Biochemist: What surface of the target does the binder cover?

Structural biologist: A largely helical, hydrophobic patch, bordered by loops carrying charged side chains, on a STAS domain-containing protein from a Verrucomicrobiota bacterium. All the structures and binding outcomes here are computer predictions, not measurements.

Biochemist: The target sequence is: MTADPMFEVRSDTVRNLVRIRYLGHVTAAGMKACRAQVETQLPAMRAGFTVLTDLSGLESMDLDCVGHLTRIMDLSRAKGIGTVVRVIPDPSKDIGFKILSIIHYRRGVKIVTCDTLAAAERALKAPAR

The starting design, an 88-residue minibinder, is: QKISWKELFLHIIDEIEKLLKKKNVDLDPEEIKELLELFRQFLKYFKSNVKGHDDDDREQTQTIDKKTMKKILIRALNEALKEKKKRQ

Predicted structure:
Amino acid sequence: MTADPMFEVRSDTVRNLVRIRYLGHVTAAGMKACRAQVETQLPAMRAGFTVLTDLSGLESMDLDCVGHLTRIMDLSRAKGIGTVVRVIPDPSKDIGFKILSIIHYRRGVKIVTCDTLAAAERALKAPAR
Amino acid sequence: QKISWKELFLHIIDEIEKLLKKKNVDLDPEEIKELLELFRQFLKYFKSNVKGHDDDDREQTQTIDKKTMKKILIRALNEALKEKKKRQ
Repeated sequence: MTADPMFEVRSDTVRNLVRIRYLGHVTAAGMKACRAQVETQLPAMRAGFTVLTDLSGLESMDLDCVGHLTRIMDLSRAKGIGTVVRVIPDPSKDIGFKILSIIHYRRGVKIVTCDTLAAAERALKAPAR
Repeated sequence: QKISWKELFLHIIDEIEKLLKKKNVDLDPEEIKELLELFRQFLKYFKSNVKGHDDDDREQTQTIDKKTMKKILIRALNEALKEKKKRQ
């Protein structure tokens, strides 16, 4: 068993990529802290950047996390996000996130859902033209 | 507070209903079509017992104007919310 943090945020300016990972139960306070870290890292991103969110370790979250999630989406859109990659082993759990993505990202943002992190890493590689 | 994934999705739908009722949200027809499909998937996973549901033809949605598609989306949202109340 692990005592992992409930979230991790890392940025990679070379790849123009923000990585978010959720683990276990994410409280509203934890999601607010995650939002704050995303806010500090977005200025280093260039338009067209990618956000990879790994949800494979997420077990649950507080209802009040939703407002912070949608704020992260809105901030990312304002910065010019180009691609969203989500890692969710159970695709039924992505239905709500897909709905939020349509509402908050609107058109012009590529959305990719993968069942494993390995698949997501492959999706981040340039696909054949 | 811990909640099930189903309860989280119902909360997300409540938030979307609020957003869609704001005058400033102007979804295009393709966005409405995608949302309708996702709501159908949602109802499938909640084992929907939608009695007397409209068996809408996907082809017909191609010719329906934007205003009518928004009404269909709101109806689907309301059906999803009714399923939540029935299970309480």

Every mutation is in the binder, and each mutant is built on and compared with the running best, initially this design. What is the verdict on His11→Met/Asp26→Asn/Gln41→Lys?

Structural biologist: Strongly detrimental, by prediction. Binder His11 rests on target Leu63 and Val66, Asp26 hydrogen-bonds through its backbone to target Arg106, and Gln41 grazes target Ile95. The mutant has no reliable placement. Removing an acid and adding a lysine may be unwelcome near this basic stretch of the target.

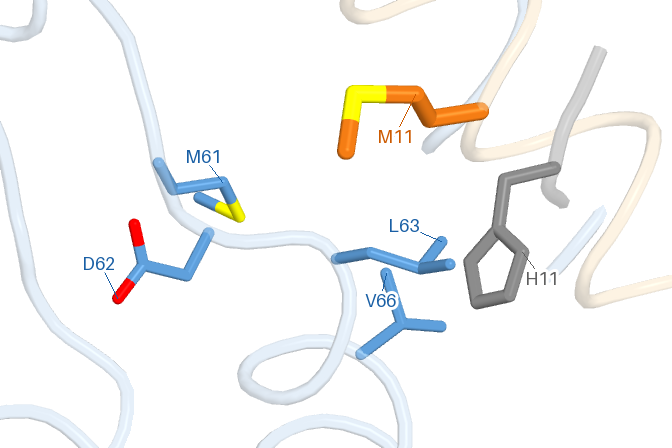
His11→Met near target Met61, Asp62, Leu63 and Val66, with the old side chain gray, the new one orange and target residues blue. These views use one predicted model apiece and draw its polar contacts as dashes; the description keeps to bonds found in a majority of the models.

Biochemist: In which direction does Ile16→Tyr/Leu27→Glu/Asp28→Ile push predicted binding?

Structural biologist: Steeply downward in the prediction, with no dependable complex. Binder Ile16 lies against target Ile99 and Ile103, Leu27 against target Ile103 and Arg106, and Asp28 forms a salt bridge with target Arg107. Isoleucine cannot keep that bridge, and the other mutations bring bulk and charge to greasy contacts.

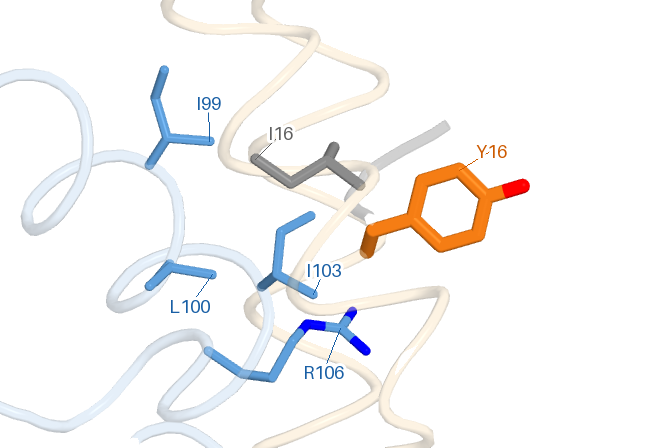
Ile16→Tyr overlaid on the earlier pose, with target Ile99, Leu100, Ile103 and Arg106.

Biochemist: How does Gln1→Tyr/Leu35→Trp affect recognition of the target?

Structural biologist: Predicted recognition suffers badly, and the binder's position becomes uncertain. Its Gln1 only brushes target His25 and Asp62, whereas Leu35, in its second helix, nestles against target Ile99 and Ile102. I suspect tryptophan is too large there, though it never appears alone.

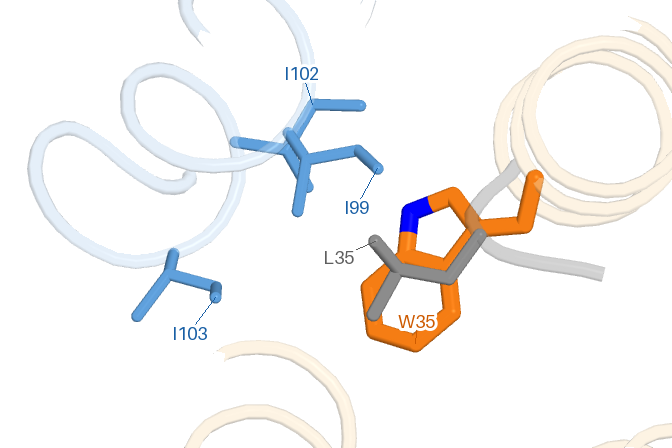
Leu35→Trp beside target Ile99, Ile102 and Ile103.

Biochemist: Is modelled binding diminished in the Asp28→Glu/Leu38→Phe/Tyr45→Trp mutant?

Structural biologist: Yes, predicted binding is greatly diminished. Binder Asp28 pairs with target Arg107, Leu38 meets target Lys98 and Ile99, and Tyr45 meets target Ser92. Each replacement keeps the general chemistry but is bigger, so crowding may be why no convincing arrangement emerges.

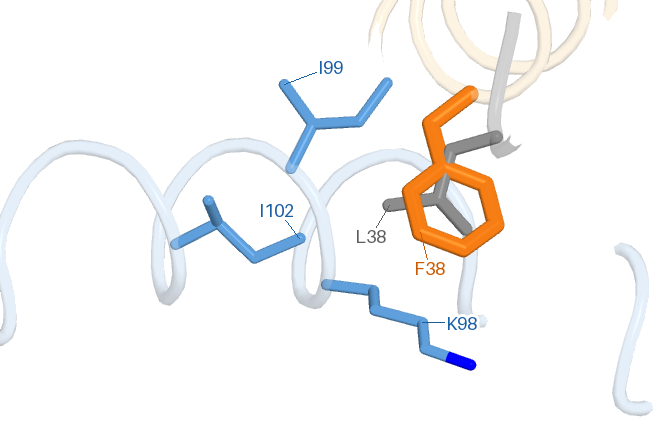
Leu38→Phe beside target Lys98, Ile99 and Ile102.

Biochemist: What is the expected outcome of His11→Gly/Phe42→Leu/Lys66→Ala relative to the running best?

Structural biologist: Likely improved, so this becomes the running best. Binder Leu42 settles against target Ile95, which phenylalanine only skimmed. Gly11 gives up most of histidine's contact with target Leu63 and Val66, and binder position 66, in the third helix, makes no lasting contact either way. Smaller side chains may let the helices seat better, but the credit belongs to all three together.

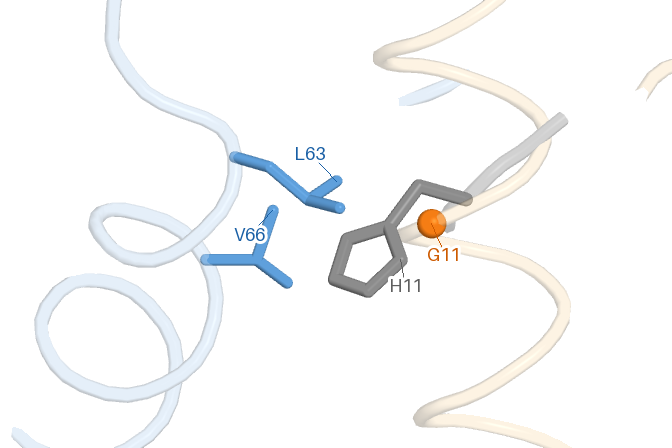
His11→Gly beside target Leu63 and Val66.

Biochemist: Is the Leu27→Ile/Leu38→Ser mutant predicted to bind less well than the running best?

Structural biologist: Yes, far weaker binding is predicted, with no trustworthy pose. Binder Leu27 leans on target Arg106, and Leu38 on target Lys98 and Ile99. Isoleucine branches nearer the backbone and may not suit that loop, while serine may be too short to reach its partners.

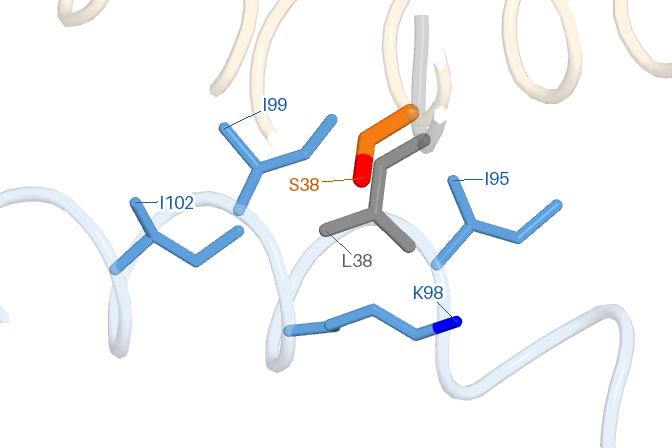
Leu38→Ser with target Ile95, Lys98, Ile99 and Ile102.

Biochemist: Your verdict on Glu30→Val/Glu31→Arg/Glu34→Leu?

Structural biologist: Highly detrimental in the model, which cannot place the binder with confidence. Binder Glu31 touches target Ile102, forms a salt bridge with target Arg106 and hydrogen-bonds to the backbone of target Arg107. Glu34 pairs with that same Arg107, and Glu30 grazes it. Removing three acids and setting an arginine opposite two others probably turns attraction into repulsion.

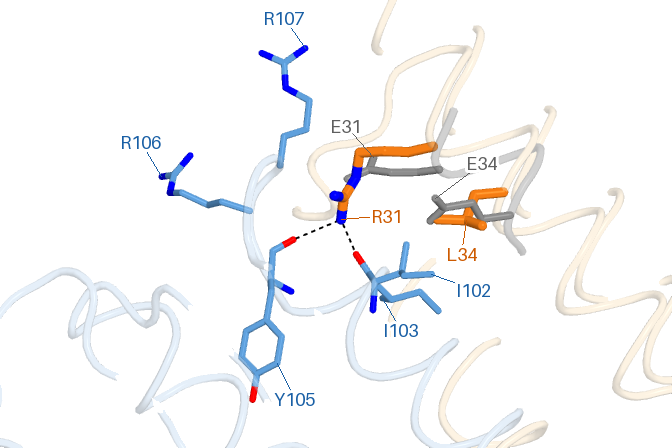
Glu31→Arg and Glu34→Leu facing target Ile102, Ile103, Tyr105, Arg106 and Arg107.

Biochemist: Which way does Leu19→Ile/Glu30→Ile move computed binding?

Structural biologist: Sharply downward, by prediction. Yet binder Ile19 sits against target Ile103 and His104, and Ile30 against target Arg107, where the old residues made only glancing contact. Binder Glu15 also gains target Thr70. The contacts don't explain this loss.

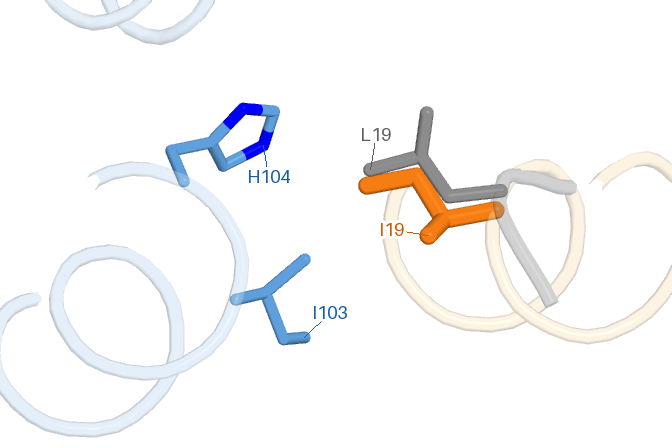
Leu19→Ile beside target Ile103 and His104.

Biochemist: Help me understand the effect of Glu7→Met/Leu27→Val on recognition.

Structural biologist: Modelled recognition deteriorates severely, leaving no clear binding mode. Binder Glu7 hardly reaches target Leu63, while Leu27 lies along target Arg106. An arginine's hydrocarbon stem is a useful packing surface, and valine may cover it poorly, though the methionine could also be responsible.

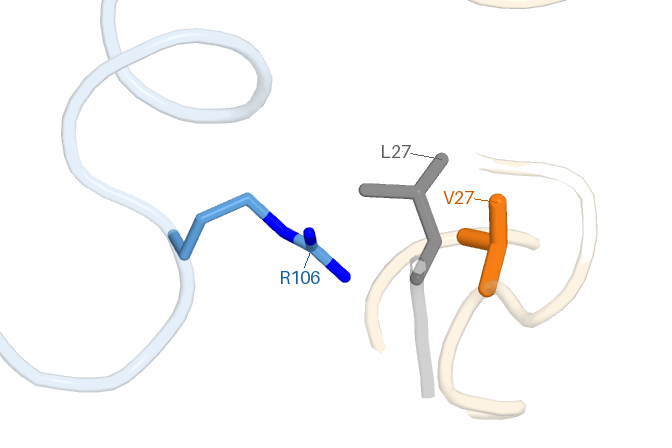
Leu27→Val beside target Arg106.

Biochemist: Does Glu15→Tyr/Leu27→Asn/Asp28→Glu diminish predicted binding?

Structural biologist: Yes, drastically, according to the prediction, and no pose is credible. In the running best, binder Glu15 contacts target Val66, Leu27 contacts target Arg106, and Asp28 just brushes target Arg106 and Arg107. Tyrosine may fit poorly on the first helix, and asparagine gives up leucine's nonpolar surface.

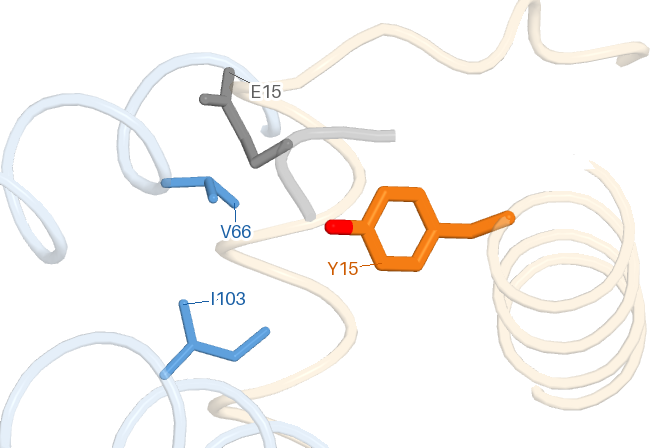
Glu15→Tyr overlaid on the earlier pose, with target Val66 and Ile103.

Biochemist: What should we expect of Glu15→Asp/Leu38→Tyr/Leu42→Phe against the running best?

Structural biologist: Binding is expected to be much impaired, with the docking unresolved. Aspartate shortens binder Glu15, which touches target Val66. Rings replace binder Leu38, against target Lys98 and Ile99, and Leu42, against target Ile95. Two aromatics one helical turn apart may crowd this face.

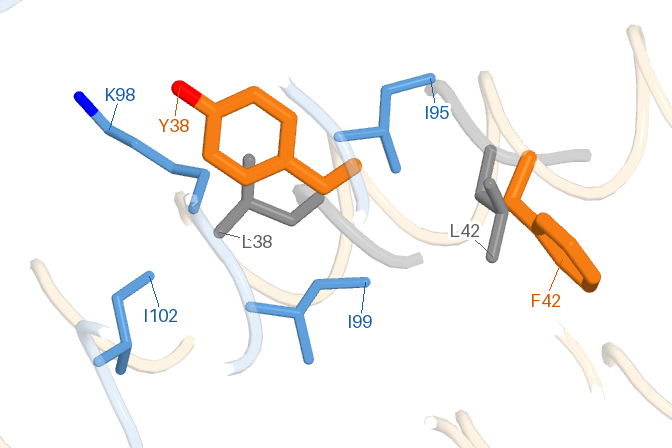
Leu38→Tyr and Leu42→Phe with target Ile95, Lys98, Ile99 and Ile102.

Biochemist: Is weaker binding expected from Ile3→Gln/Leu27→Asp/Gln41→Trp?

Structural biologist: Yes, much weaker binding is predicted, and the model finds no firm placement. Binder Ile3 on target Leu63 and Leu27 on target Arg106 both turn polar, while Gln41, at the fringe of target Ile95, becomes bulky. Any attraction between the new aspartate and the arginine seems insufficient to compensate.

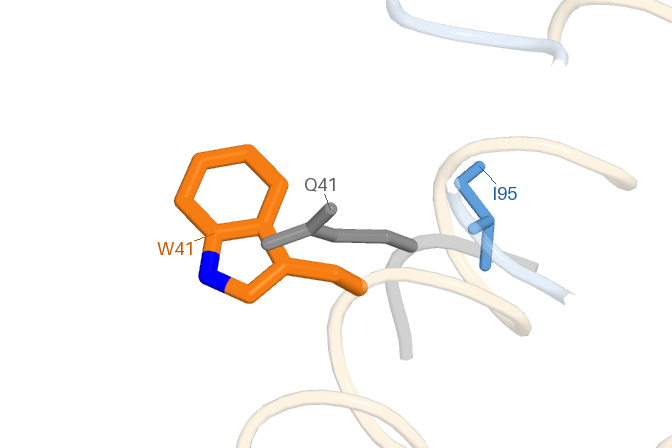
Gln41→Trp overlaid on the earlier pose, with target Ile95.

Biochemist: And the verdict on Glu31→Leu/Tyr45→Val?

Structural biologist: Very detrimental, as computed, with no well-defined complex. Leucine can form neither binder Glu31's salt bridge to target Arg106 nor its hydrogen bond to the backbone of target Arg107. That is my main suspect, although shrinking binder Tyr45, which touches target Ser92, may contribute.

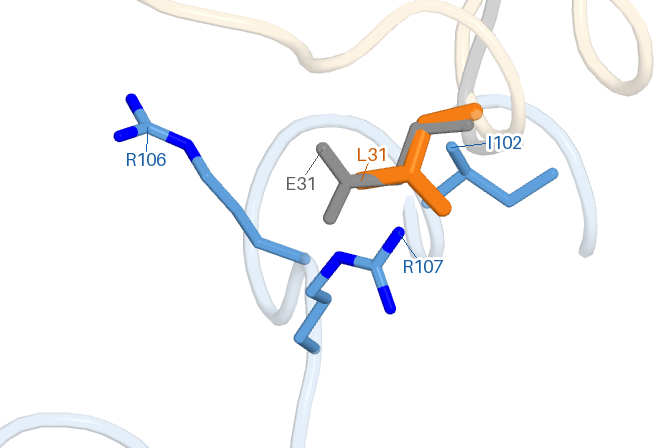
Glu31→Leu with target Ile102, Arg106 and Arg107.

Biochemist: Where does Gln1→Leu/Asp26→Gly push modelled binding?

Structural biologist: Downward in the prediction, though less drastically. Binder Gly26 keeps the hydrogen bond to target Arg106, which needs only backbone. Position 1 loses its faint contact with target Asp62, and binder Ile3 leaves target Leu63. That loss, a floppier loop or the missing negative charge could each matter.

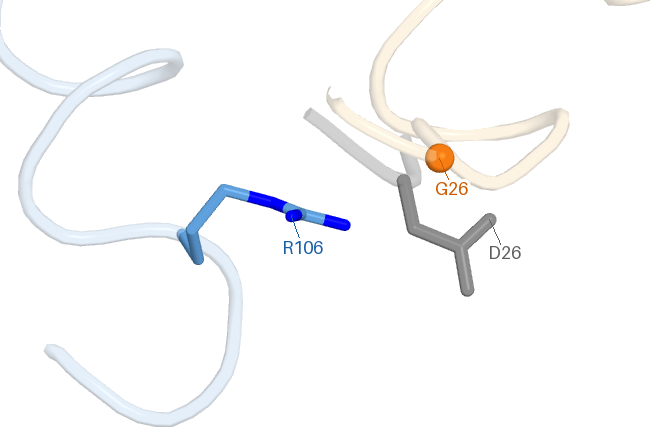
Asp26→Gly beside target Arg106.

Biochemist: What happens to recognition with Ile12→Thr/Leu35→Phe/Leu42→Phe?

Structural biologist: It is predicted to suffer heavily, and the pose becomes unreliable. Binder Ile12 fits against target Val66, Gly96 and Leu100, Leu35 against target Ile99, Ile102 and Ile103, and Leu42 against target Ile95. A hydroxyl and two rings plausibly disrupt this aliphatic core.

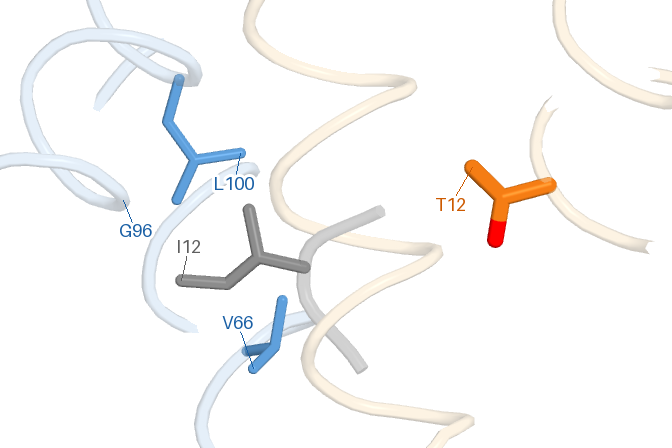
Ile12→Thr overlaid on the earlier pose, with target Val66, Gly96 and Leu100.

Biochemist: Is computed binding reduced with Ile3→Val/Tyr45→Ile?

Structural biologist: No, predicted binding is about the same, and the running best stays. Binder Val3 keeps the contact with target Leu63, while Ile45 keeps target Ser92 and adds Ile95. These edge positions seem to accept other hydrophobic side chains.

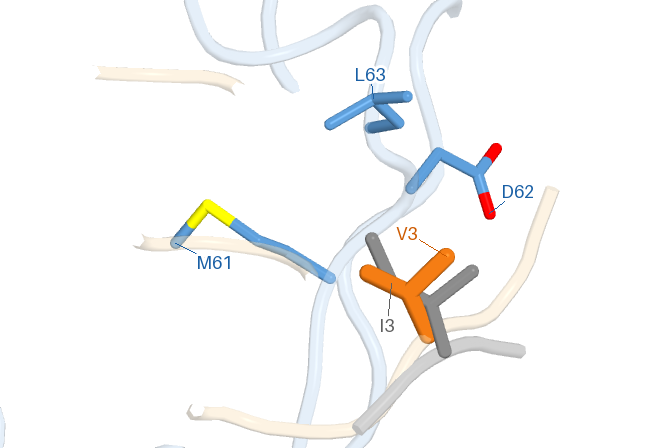
Ile3→Val with target Met61, Asp62 and Leu63.

Biochemist: Give me the expected outcome of Ile12→Val/Leu38→Asn.

Structural biologist: Likely improved, and it takes over as the running best. Binder Val12 keeps target Gly96 and Leu100 and trades Val66 for Ile99. Asn38 retains leucine's partners, target Lys98 and Ile99.

The binder's N-terminus also rearranges. Its Lys2 leaves target His25, Ile3 moves from target Leu63 to Glu59, and Ser4 gains a backbone-to-backbone hydrogen bond with that Glu59. Binder Trp5 switches its hydrogen bond from the backbone of target Glu59 to that of Leu58. Valine may allow closer seating while staying nonpolar, unlike threonine, and asparagine is nearer leucine's size than serine or the rings. Neither mutation is isolated, however.

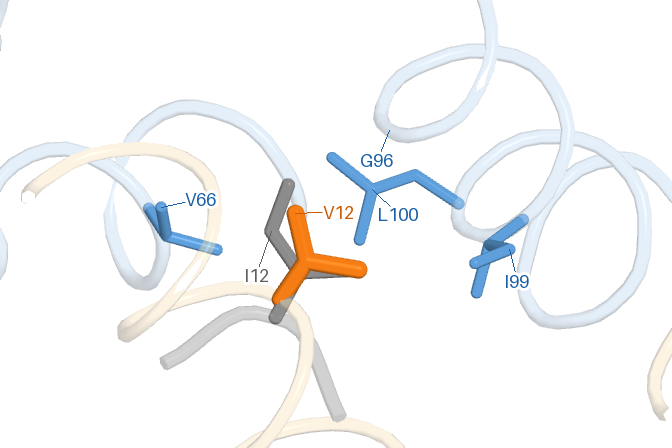
Ile12→Val with target Val66, Gly96, Ile99 and Leu100.

Biochemist: Is the Glu15→Val/Leu27→Phe/Leu43→Ile mutant expected to bind less well?

Structural biologist: Yes, far poorer binding is predicted, and the pose shifts. Binder Glu15 lies against target Val66, Thr70 and Leu100 and hydrogen-bonds to His104, while valine holds none of these. Binder Phe27 keeps target Arg106 and adds Ile103, and position 43 stays out of contact. Binder Phe39 gains target Ile99, and Lys70 gains target Val66 and Leu100, but the N-terminal contacts with target Leu58 and Glu59 break. Losing glutamate's reach may help unseat the first helix.

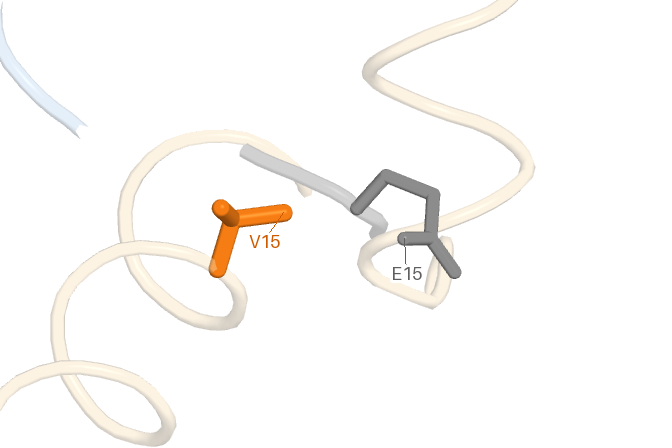
Glu15→Val with the old binder overlaid on the new pose, where no target residue is close enough to draw.

Biochemist: Which design comes out best overall?

Structural biologist: The one carrying His11→Gly/Ile12→Val/Leu38→Asn/Phe42→Leu/Lys66→Ala. It is predicted to bind far better than the start, with a confidently modelled interface.

Its sequence is: QKISWKELFLGVIDEIEKLLKKKNVDLDPEEIKELLENFRQLLKYFKSNVKGHDDDDREQTQTIDAKTMKKILIRALNEALKEKKKRQ

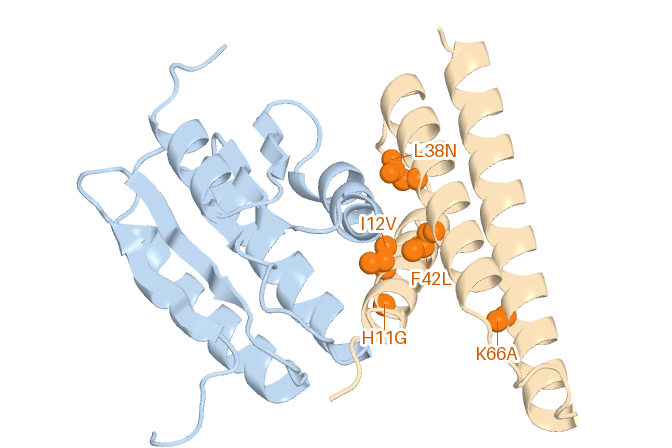
The final complex, with the target pale blue, the binder pale orange and side chains that differ from the start as orange spheres.

Biochemist: So what does this target want from a binder?

Structural biologist: The predictions favor compact aliphatic side chains over the target helix from Ile95 to Ile103, supplied by binder Val12, Ile16, Leu19, Leu35 and Leu42. Midsized Asn38 fits beside them, and position 11 can do without a side chain. At one end, binder Trp5, Leu8 and Phe9 cover target Met61, Lys93, Gly96 and Phe97, while Ser4 and Trp5 hydrogen-bond to target backbone. Binder Glu15 offers a long side chain with a polar tip for target His104. At the other end, acidic binder Asp26, Asp28 and Glu31 pair with target Arg106 and Arg107, with Leu27 along Arg106.

The predictions disfavor rings at binder positions 35, 38 and 42, removing the acids facing the arginines, and replacing Glu15 or Leu27. Since the mutations always come in groups, each of these preferences is an inference.